# Substitutions in an antibody against a Hymenobacter sorting-domain protein

The target is a secretion system C-terminal sorting domain-containing protein from Hymenobacter, possibly a single domain of it. Its site combines strands bearing lysine, arginine and tyrosine with nearby loops and the N-terminal segment.

Target sequence: MELQQRSIQTEAYPNPTGRDATINFSVPRSGHVKVDVYNALGSYVTTLYDGDAKGGENNAVVLKGAQLPTGTYYYKVTSDGKTKTNRISLVK

Starting antibody Fv: VH: QVQLVESGGGVVQPGRSLRLSCAASGFTFSSYSMHWVRQAPGKGLEWVALIRYDGSNKYYADSVKGRFTISRDNSKNTVYLQVNTLRAEDTALYYCARQESTYNNDVISGLAYWGQGTLVTVSS VL: QSVLTQPPSVSAAPGQMVTISCSGSSSNFRIAEISWYQHLPGTAPKLLIYDDNNRPSGIPDRFSGSKSGTSVTLGITGLQTGDEADYYCGTDELSTETFVFGGGTKLTVL

Computed backbone of the complex, before any changes:
């Protein structure tokens, strides 16, 4: 698991989701973190997190699906010049 | 000590079929999506197919759709590529590779572990 | 041409530095991360860079990745004759949920 030990870690559940999905993330070093959401066309949707996070600790934010169309979404976690992207399927 | 070992390659005539196998060890096979990648002589790497960790979804390059089928048997830690209606342009070294991603994440970080490849030669 | 465009070749002397570019569609690159591979003759491809700019364990720090807009680059400093190889970028093709490699770049160390 060499890739996982030195990078941003993130997962989302439930996925697929009928409404809301919880996004967990952790970063290897303390610093500023941003979680941005994009739709399937690559267009920006929203920012779920924009603030500091302590290295090694789990954090959680929620993608609220009530106001979003059914479809595929991507969230991107950015910290310390590093990035990690995941797919969430919203199926209402 | 992740290991991937491909087999099933050989010299065959156009229009024939082969089944390629990739035996995996050293990791929890059923947790990882698996890929086939090939390289024809004098050409670059060409992605061929992937199968999700649980077998639920399969995806193919346009060049092989309808002719190739990827499958897996998690009880045998093996991924397969059925290569049907072979053409001269399918001549290549076929690699098996393990997808690297976070747990439930389908977005690919990279292909970190590869086998040595199995050679398919389509010759008339 | 492939979705991912790379120069067909680059060259430099031992000890020098090169960069290898990879470019693709802006909508895909905004979301998907890029990985880089070294392919030495007679061996399996080797992952050099994942998630745009991370090195796997065992990859020397003279290999680096960067991403700006729709373009990513692999940087190699302190070139050695053993670095002579083909180099590929790879990424998700998000619209089809498939994967794609660039056409490859042959590095010659003179």
């Amino acid at each position: 698991m060499e890739l996982q030990q030195r990078s941003i870690q993130t997962e989302a559940y439930p996925n697929p989701t009928g409404r809301d999905a919880t996004i967990n993330f952790s970063v290897p070093r303390s610093g500023h973190v941003k979680v941005d959401v994009y739709n399937a066309l690559g267009s920006y949707v929203t920012t779920l997190y924009d603030g500091d996070a302590k290295g090694g600790e789990n954090n959680a934010v929620v993608l609220k699906g009530a106001q979003l169309p059914t479809g595929t979404y991507y969230y991107k976690v950015t910290s310390d010049g590093k990035t990690k992207t995941n797919r969430i399927s919203l199926v209402k | 000590q992740v290991q991937l070992v491909e087999s099933g390659g050989g010299v065959v005539q156009p229009g024939r079929s082969l089944r390629l196998s990739c035996a995996a060890s050293g990791f929890t096979f059923s947790s990882y999506s698996m890929h086939w990648v090939r390289q024809a002589p004098g050409k670059g790497l060409e992605w061929v197919a992937l199968i999700r960790y649980d077998g639920s979804n399969k995806y193919y390059a346009d060049s092989v759709k309808g002719r190739f089928t990827i499958s897996r048997d998690n009880s045998k830690n093996t991924v397969y590529l059925q290569v049907n209606t072979l053409r001269a342009e399918d001549t290549a070294l076929y690699y098996c590779a393990r997808q690297e991603s976070t747990y439930n994440n389908d977005v690919i970080s990279g292909l970190a572990y590869w086998g040595q490849g199995t050679l398919v030669t389509v010759s008339s | 041409q492939s979705v991912l465009t790379q120069p067909p070749s680059v060259s430099a002397a031992p000890g020098q530095m090169v960069t290898i570019s990879c470019s693709g569609s802006s909508s895909n690159f905004r979301i998907a991360e890029i990985s880089w591979y070294q392919h030495l003759p007679g061996t399996a491809p080797k992952l050099l860079i994942y998630d745009d700019n991370n090195r796997p364990s065992g990859i020397p720090d003279r290999f680096s990745g960067s991403k700006s807009g729709t373009s990513v680059t692999l940087g190699i400093t302190g070139l050695q004759t053993g670095d002579e190889a083909d180099y590929y970028c790879g990424t998700d093709e998000l619209s089809t949920e498939t994967f794609v490699f660039g056409g490859g770049t042959k590095l010659t160390v003179l």

All structures and outcomes here are computed, and none rests on measured binding. Antibody residues are marked HC (heavy chain) or LC (light chain) and numbered sequentially along each chain; unmarked residues are the target's.

## HC Asp106 to Thr

HC Asp106, in CDR-H3, forms a salt bridge with Arg87. If we make it threonine, do we lose affinity?

No, predicted affinity rises, and this mutant becomes the working design. Threonine hydrogen-bonds to Arg87 and, through its backbone, to Asn86, while the LC Leu94 backbone gains bonds to Tyr74 and Arg87. These may outweigh the lost charge pair.

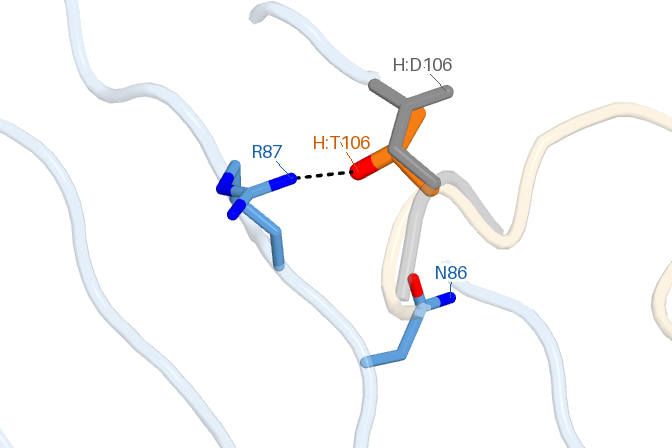
HC Asp106 to Thr, with the old side chain gray, the new one orange, and target Asn86 and Arg87 blue. Throughout, dashed lines are the polar contacts of just the one model drawn; the text counts only contacts that most of the models share.

## LC Asp92 to Glu

LC Asp92, in CDR-L3, has no lasting target contact. Which binds more strongly, the glutamate mutant or the working design?

Neither; they look equivalent in prediction, so aspartate stays. Glutamate reaches Arg87 for a salt bridge, but HC Thr106 loses its hydrogen bond there, suggesting an even trade.

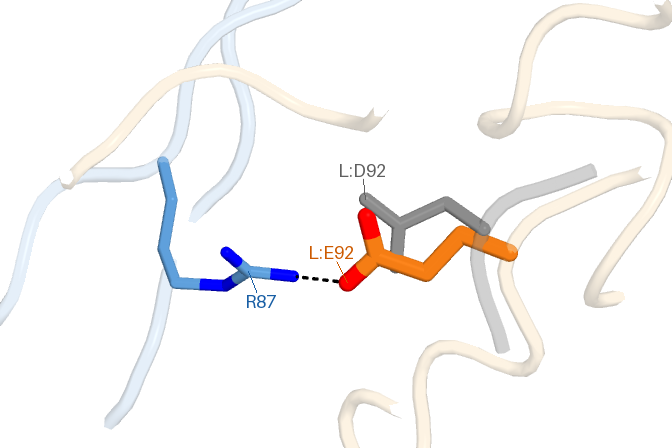
LC Asp92 to Glu beside target Arg87.

## LC Arg30 to Gly, LC Tyr50 to Arg, LC Asn53 to Tyr and LC Asp92 to Phe

LC Arg30 (CDR-L1) touches Tyr38 and Gly42, framework LC Tyr50 grazes Ser7, LC Asn53 (CDR-L2) bonds to Gly81 and Lys82, and LC Asp92 is unengaged. Is the combined mutant a stronger binder or a weaker one?

A far weaker one, as modelled, and it is dropped. The pose shifts: glycine's backbone bonds to Lys76, tyrosine meets Lys82, phenylalanine meets Tyr74, and arginine finds no stable partner. Lost hydrogen bonds may contribute, but no single substitution can be blamed.

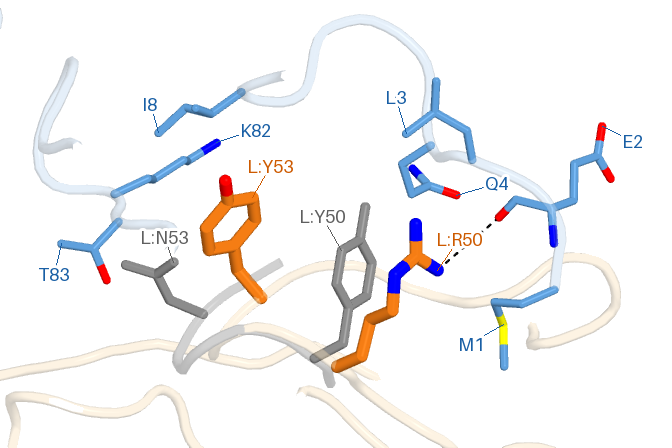
LC Asn53 to Tyr and LC Tyr50 to Arg, with target Leu3, Gln4, Lys82 and Thr83.

## HC Thr106 to Tyr, LC Glu33 to His, LC Asp51 to Val and LC Ser57 to Asn

HC Thr106 bonds to Asn86 and Arg87, and LC Glu33 (CDR-L1) engages Lys76 and Thr83 through Thr85. In CDR-L2, LC Asp51 pairs with Lys84 and LC Ser57 bonds to Glu2. Does this mutant outperform the working design?

No, it is predicted to underperform badly and is discarded. Its placement is too uncertain to read contacts from, though removing acidic partners for the target's lysines plausibly hurts.

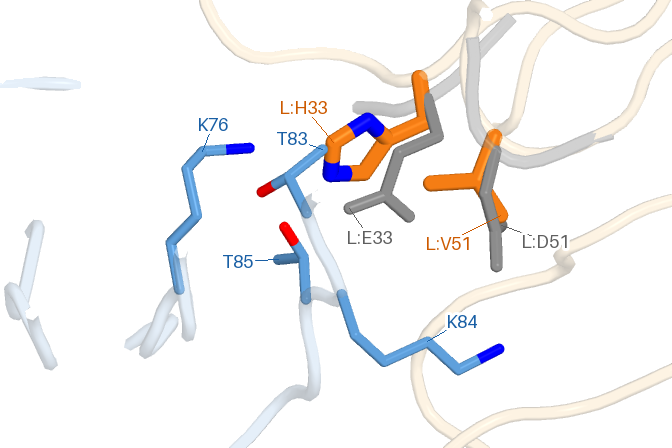
LC Glu33 to His and LC Asp51 to Val, laid onto the earlier pose beside target Lys76, Thr83, Lys84 and Thr85.

## HC Asn105 to Lys

HC Asn105, in CDR-H3, rests against Asn86. Does lysine make a better binder?

No, a far worse one in prediction, so asparagine stays. Lysine only grazes Asn86, and the salt bridge from LC Glu33 to Lys76 disappears. A long, positive side chain probably suits this basic surface poorly.

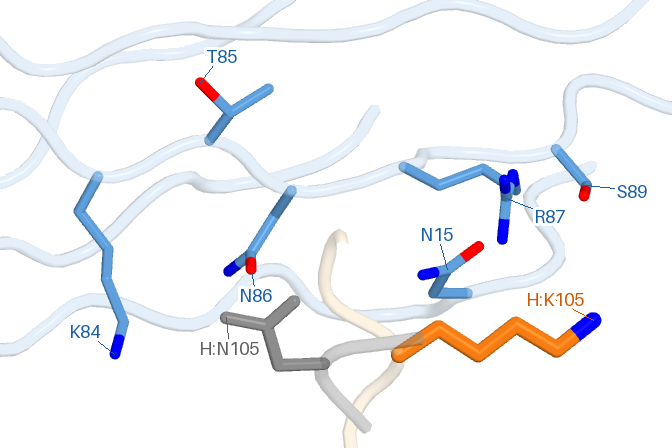
HC Asn105 to Lys near target Lys84, Asn86 and Arg87.

## HC Asn105 to Ser

If serine instead replaces HC Asn105 against Asn86, do we lose affinity?

Yes, computed affinity falls, and asparagine again stays. Serine also makes little contact with Asn86. Since both longer and shorter residues lose, asparagine's fit seems to matter.

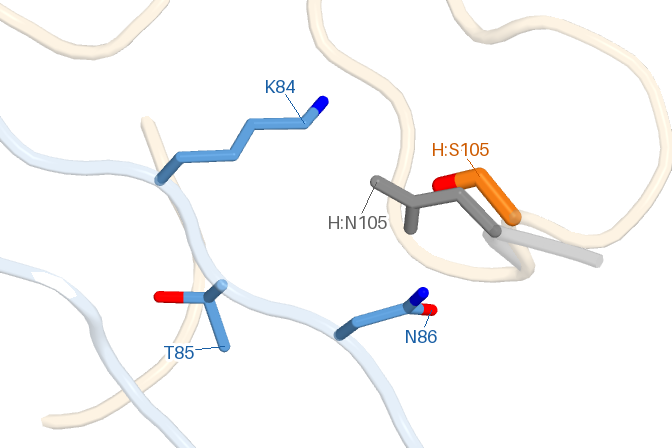
HC Asn105 to Ser near target Lys84, Thr85 and Asn86.

## HC Glu100 to Leu, HC Asn104 to His, LC Arg30 to Gly and LC Glu33 to Leu

In CDR-H3, HC Glu100 is unengaged and HC Asn104 skims Ala12, Asn15 and Asn86. LC Arg30 touches Tyr38 and Gly42, while LC Glu33 pairs with Lys76 and bonds to Thr85. Which binds more strongly, this mutant or the working design?

The mutant is predicted to be stronger and becomes the working design. HC Leu100 meets Gln4, HC His104 hydrogen-bonds to Glu11, and LC Gly30 brushes Lys76. LC Leu33 gives up the polar bonds but still lies along Thr83 through Thr85. Broader CDR-H3 contact may explain the gain, which belongs to the whole set.

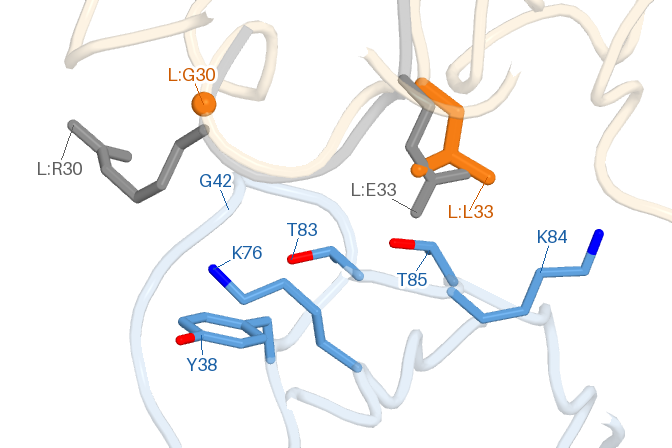
LC Glu33 to Leu and LC Arg30 to Gly, with target Tyr38, Gly42, Lys76 and Thr85.

## LC Asp92 to Leu

LC Asp92 now forms a salt bridge with Arg87. Is the leucine mutant a stronger binder or a weaker one?

A weaker one, as computed, so it is set aside. Leucine merely brushes Tyr74, probably too little to repay the lost charge pair.

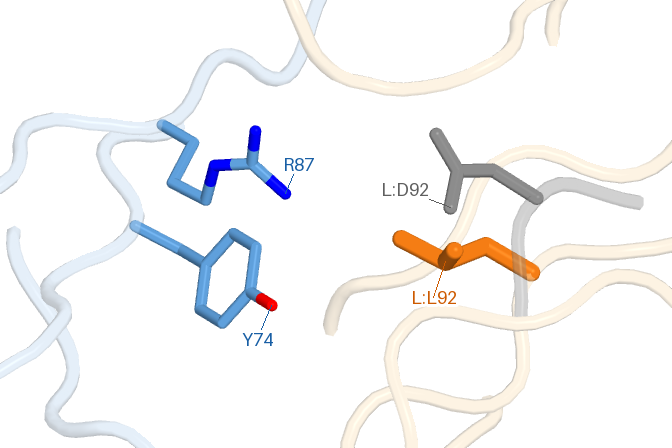
LC Asp92 to Leu with target Tyr74 and Arg87.

## LC Leu94 to Val

LC Leu94, in CDR-L3, lies against Tyr74 and bonds to it through the backbone. Does the valine mutant outperform the working design?

No, its predicted binding is far worse, and leucine stays. Valine keeps both interactions, although LC Ser27 loses a bond to Leu41. The contacts do not explain so large a drop.

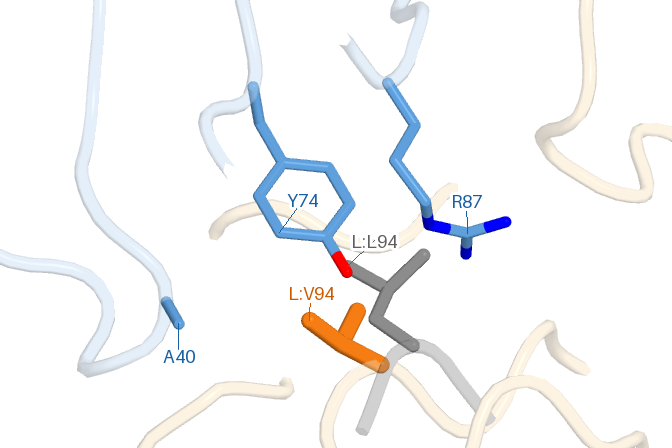
LC Leu94 to Val with target Ala40, Tyr74 and Arg87.

## LC Asn53 to Asp

LC Asn53 hydrogen-bonds to the Gly81 backbone, and its own backbone bonds to Lys82. Does aspartate make a better binder?

No, a much worse one in the model, and it is dropped. Aspartate gains a salt bridge with Lys82 but loses Gly81, likely because it cannot donate a hydrogen bond to a backbone carbonyl.

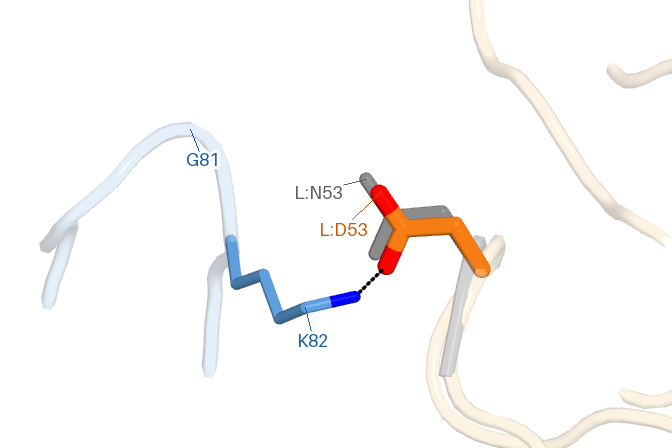
LC Asn53 to Asp beside target Gly81 and Lys82.

## LC Pro56 to Thr

LC Pro56, in CDR-L2, sits against Leu3. If we make it threonine, do we lose affinity?

No, predicted affinity is about the same, and the working design stands. Threonine leaves Leu3, and HC contacts with Met1, Glu2 and Gln4 lapse, suggesting that these N-terminal contacts contribute little.

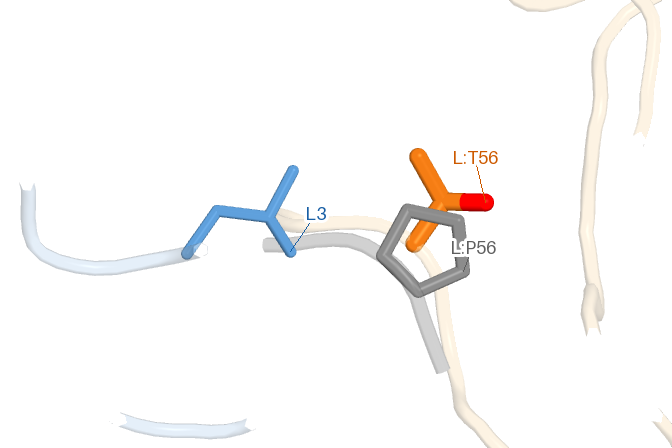
LC Pro56 to Thr beside target Leu3.

## LC Asp92 to Glu in the updated background

With LC Asp92 paired to Arg87, which binds more strongly, the glutamate mutant or the working design?

The mutant appears stronger in prediction and becomes the working design. Glutamate keeps the salt bridge, while HC Asn105 trades Thr85 for Thr10 and Lys84. This time HC Thr106 retains its bond to Arg87, which may be why a previously neutral substitution helps.

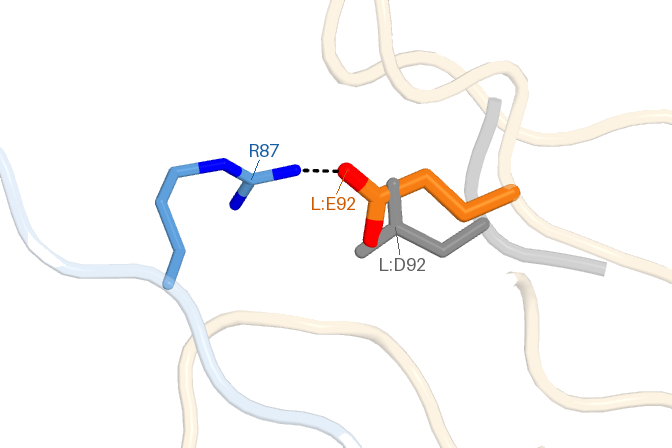
LC Asp92 to Glu with target Arg87.

## HC Thr106 to Ile, LC Tyr50 to Ser, LC Ser57 to Phe and LC Leu94 to Phe

HC Thr106 bonds to Asn86 and Arg87, while LC Tyr50, LC Ser57 and LC Leu94 touch Gln4, Leu3 and Tyr74, respectively. Is this mutant a stronger binder or a weaker one?

It is predicted to be far weaker and is discarded. Isoleucine touches Arg87 and LC Phe94 touches Tyr74, but neither hydrogen-bonds to that partner. LC Ser50 disengages, and LC Phe57 only skims Gln4. The lost bonds may matter, though the effects cannot be separated.

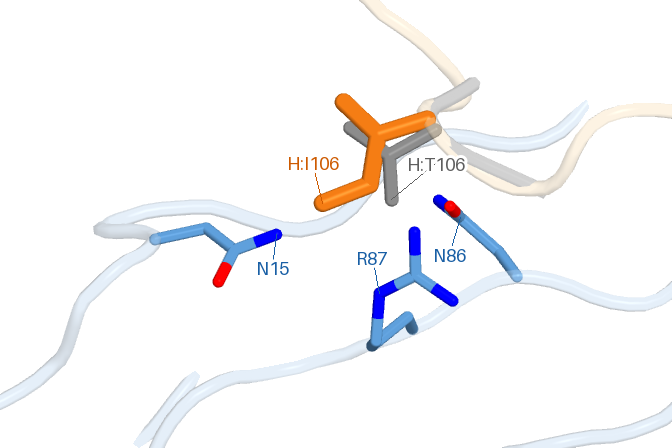
HC Thr106 to Ile with target Asn15, Asn86 and Arg87.

## LC Asn53 to Tyr

LC Asn53 still bonds to Gly81 and Lys82. Does the tyrosine mutant outperform the working design?

No, it underperforms in prediction, so asparagine stays. Tyrosine leans on Lys82 without either bond. As with aspartate, losing Gly81 is a likely cost.

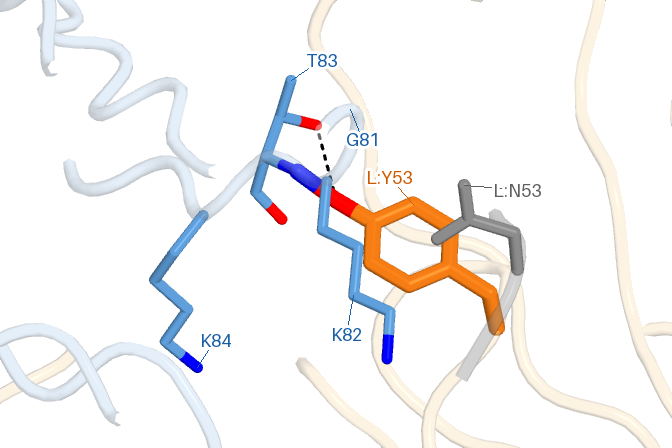
LC Asn53 to Tyr beside target Gly81 through Lys84.

## HC Val107 to Phe

HC Val107, in CDR-H3, nestles among Tyr74, Thr85, Asn86 and Arg87. Does phenylalanine make a better binder?

No, a worse one as computed, so valine stays. The ring keeps those contacts except Arg87, and HC Ser109 loses its bond to Lys84. Extra bulk may displace the loop.

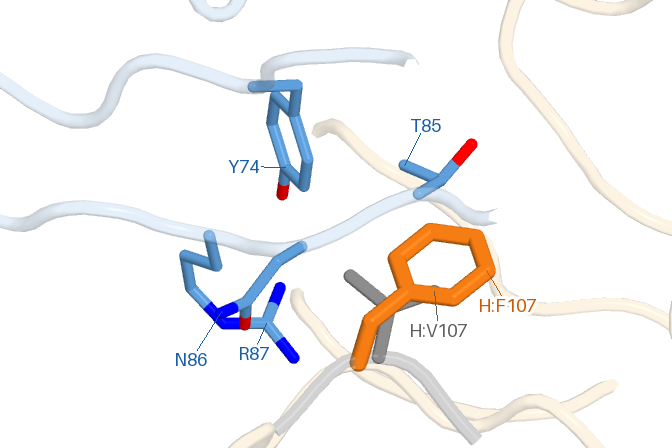
HC Val107 to Phe among target Tyr74, Thr85, Asn86 and Arg87.

## HC His104 to Leu

HC His104 touches and hydrogen-bonds to Glu11, and its backbone bonds to Asn86. If we make it leucine, do we lose affinity?

No, modelled affinity holds about level, and histidine stays. Leucine preserves everything but the Glu11 hydrogen bond, which therefore seems dispensable.

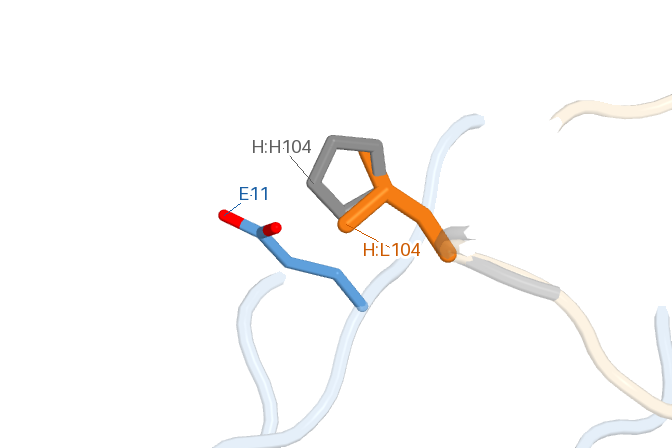
HC His104 to Leu beside target Glu11.

## The substitutions carried forward

The best design carries HC Glu100 to Leu, HC Asn104 to His, HC Asp106 to Thr, LC Arg30 to Gly, LC Glu33 to Leu and LC Asp92 to Glu. It is predicted to bind far better than the start, with a confidently modelled interface.

Final sequence: VH: QVQLVESGGGVVQPGRSLRLSCAASGFTFSSYSMHWVRQAPGKGLEWVALIRYDGSNKYYADSVKGRFTISRDNSKNTVYLQVNTLRAEDTALYYCARQLSTYHNTVISGLAYWGQGTLVTVSS VL: QSVLTQPPSVSAAPGQMVTISCSGSSSNFGIALISWYQHLPGTAPKLLIYDDNNRPSGIPDRFSGSKSGTSVTLGITGLQTGDEADYYCGTEELSTETFVFGGGTKLTVL

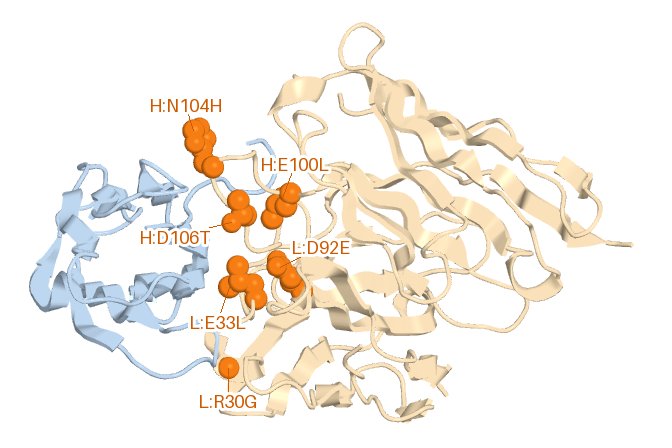
The final complex, with the target pale blue, the binder pale orange and the substituted side chains as orange spheres.

The predictions favor surrounding Arg87 with a hydrogen-bonding threonine at HC 106, a compact valine at HC 107 and, in this background, glutamate at LC 92. They favor leucine at LC 94 against Tyr74, asparagine at LC 53 for the Gly81 backbone, and asparagine at HC 105. LC Leu33 and LC Asp51 meet Lys84, though neither is tested alone.

HC 104 tolerates leucine, and LC 56 tolerates threonine. The predictions argue against lysine or serine at HC 105, aromatic bulk at HC 107 or LC 53, leucine at LC 92, valine at LC 94, and trading the Gly81 hydrogen bond for a salt bridge.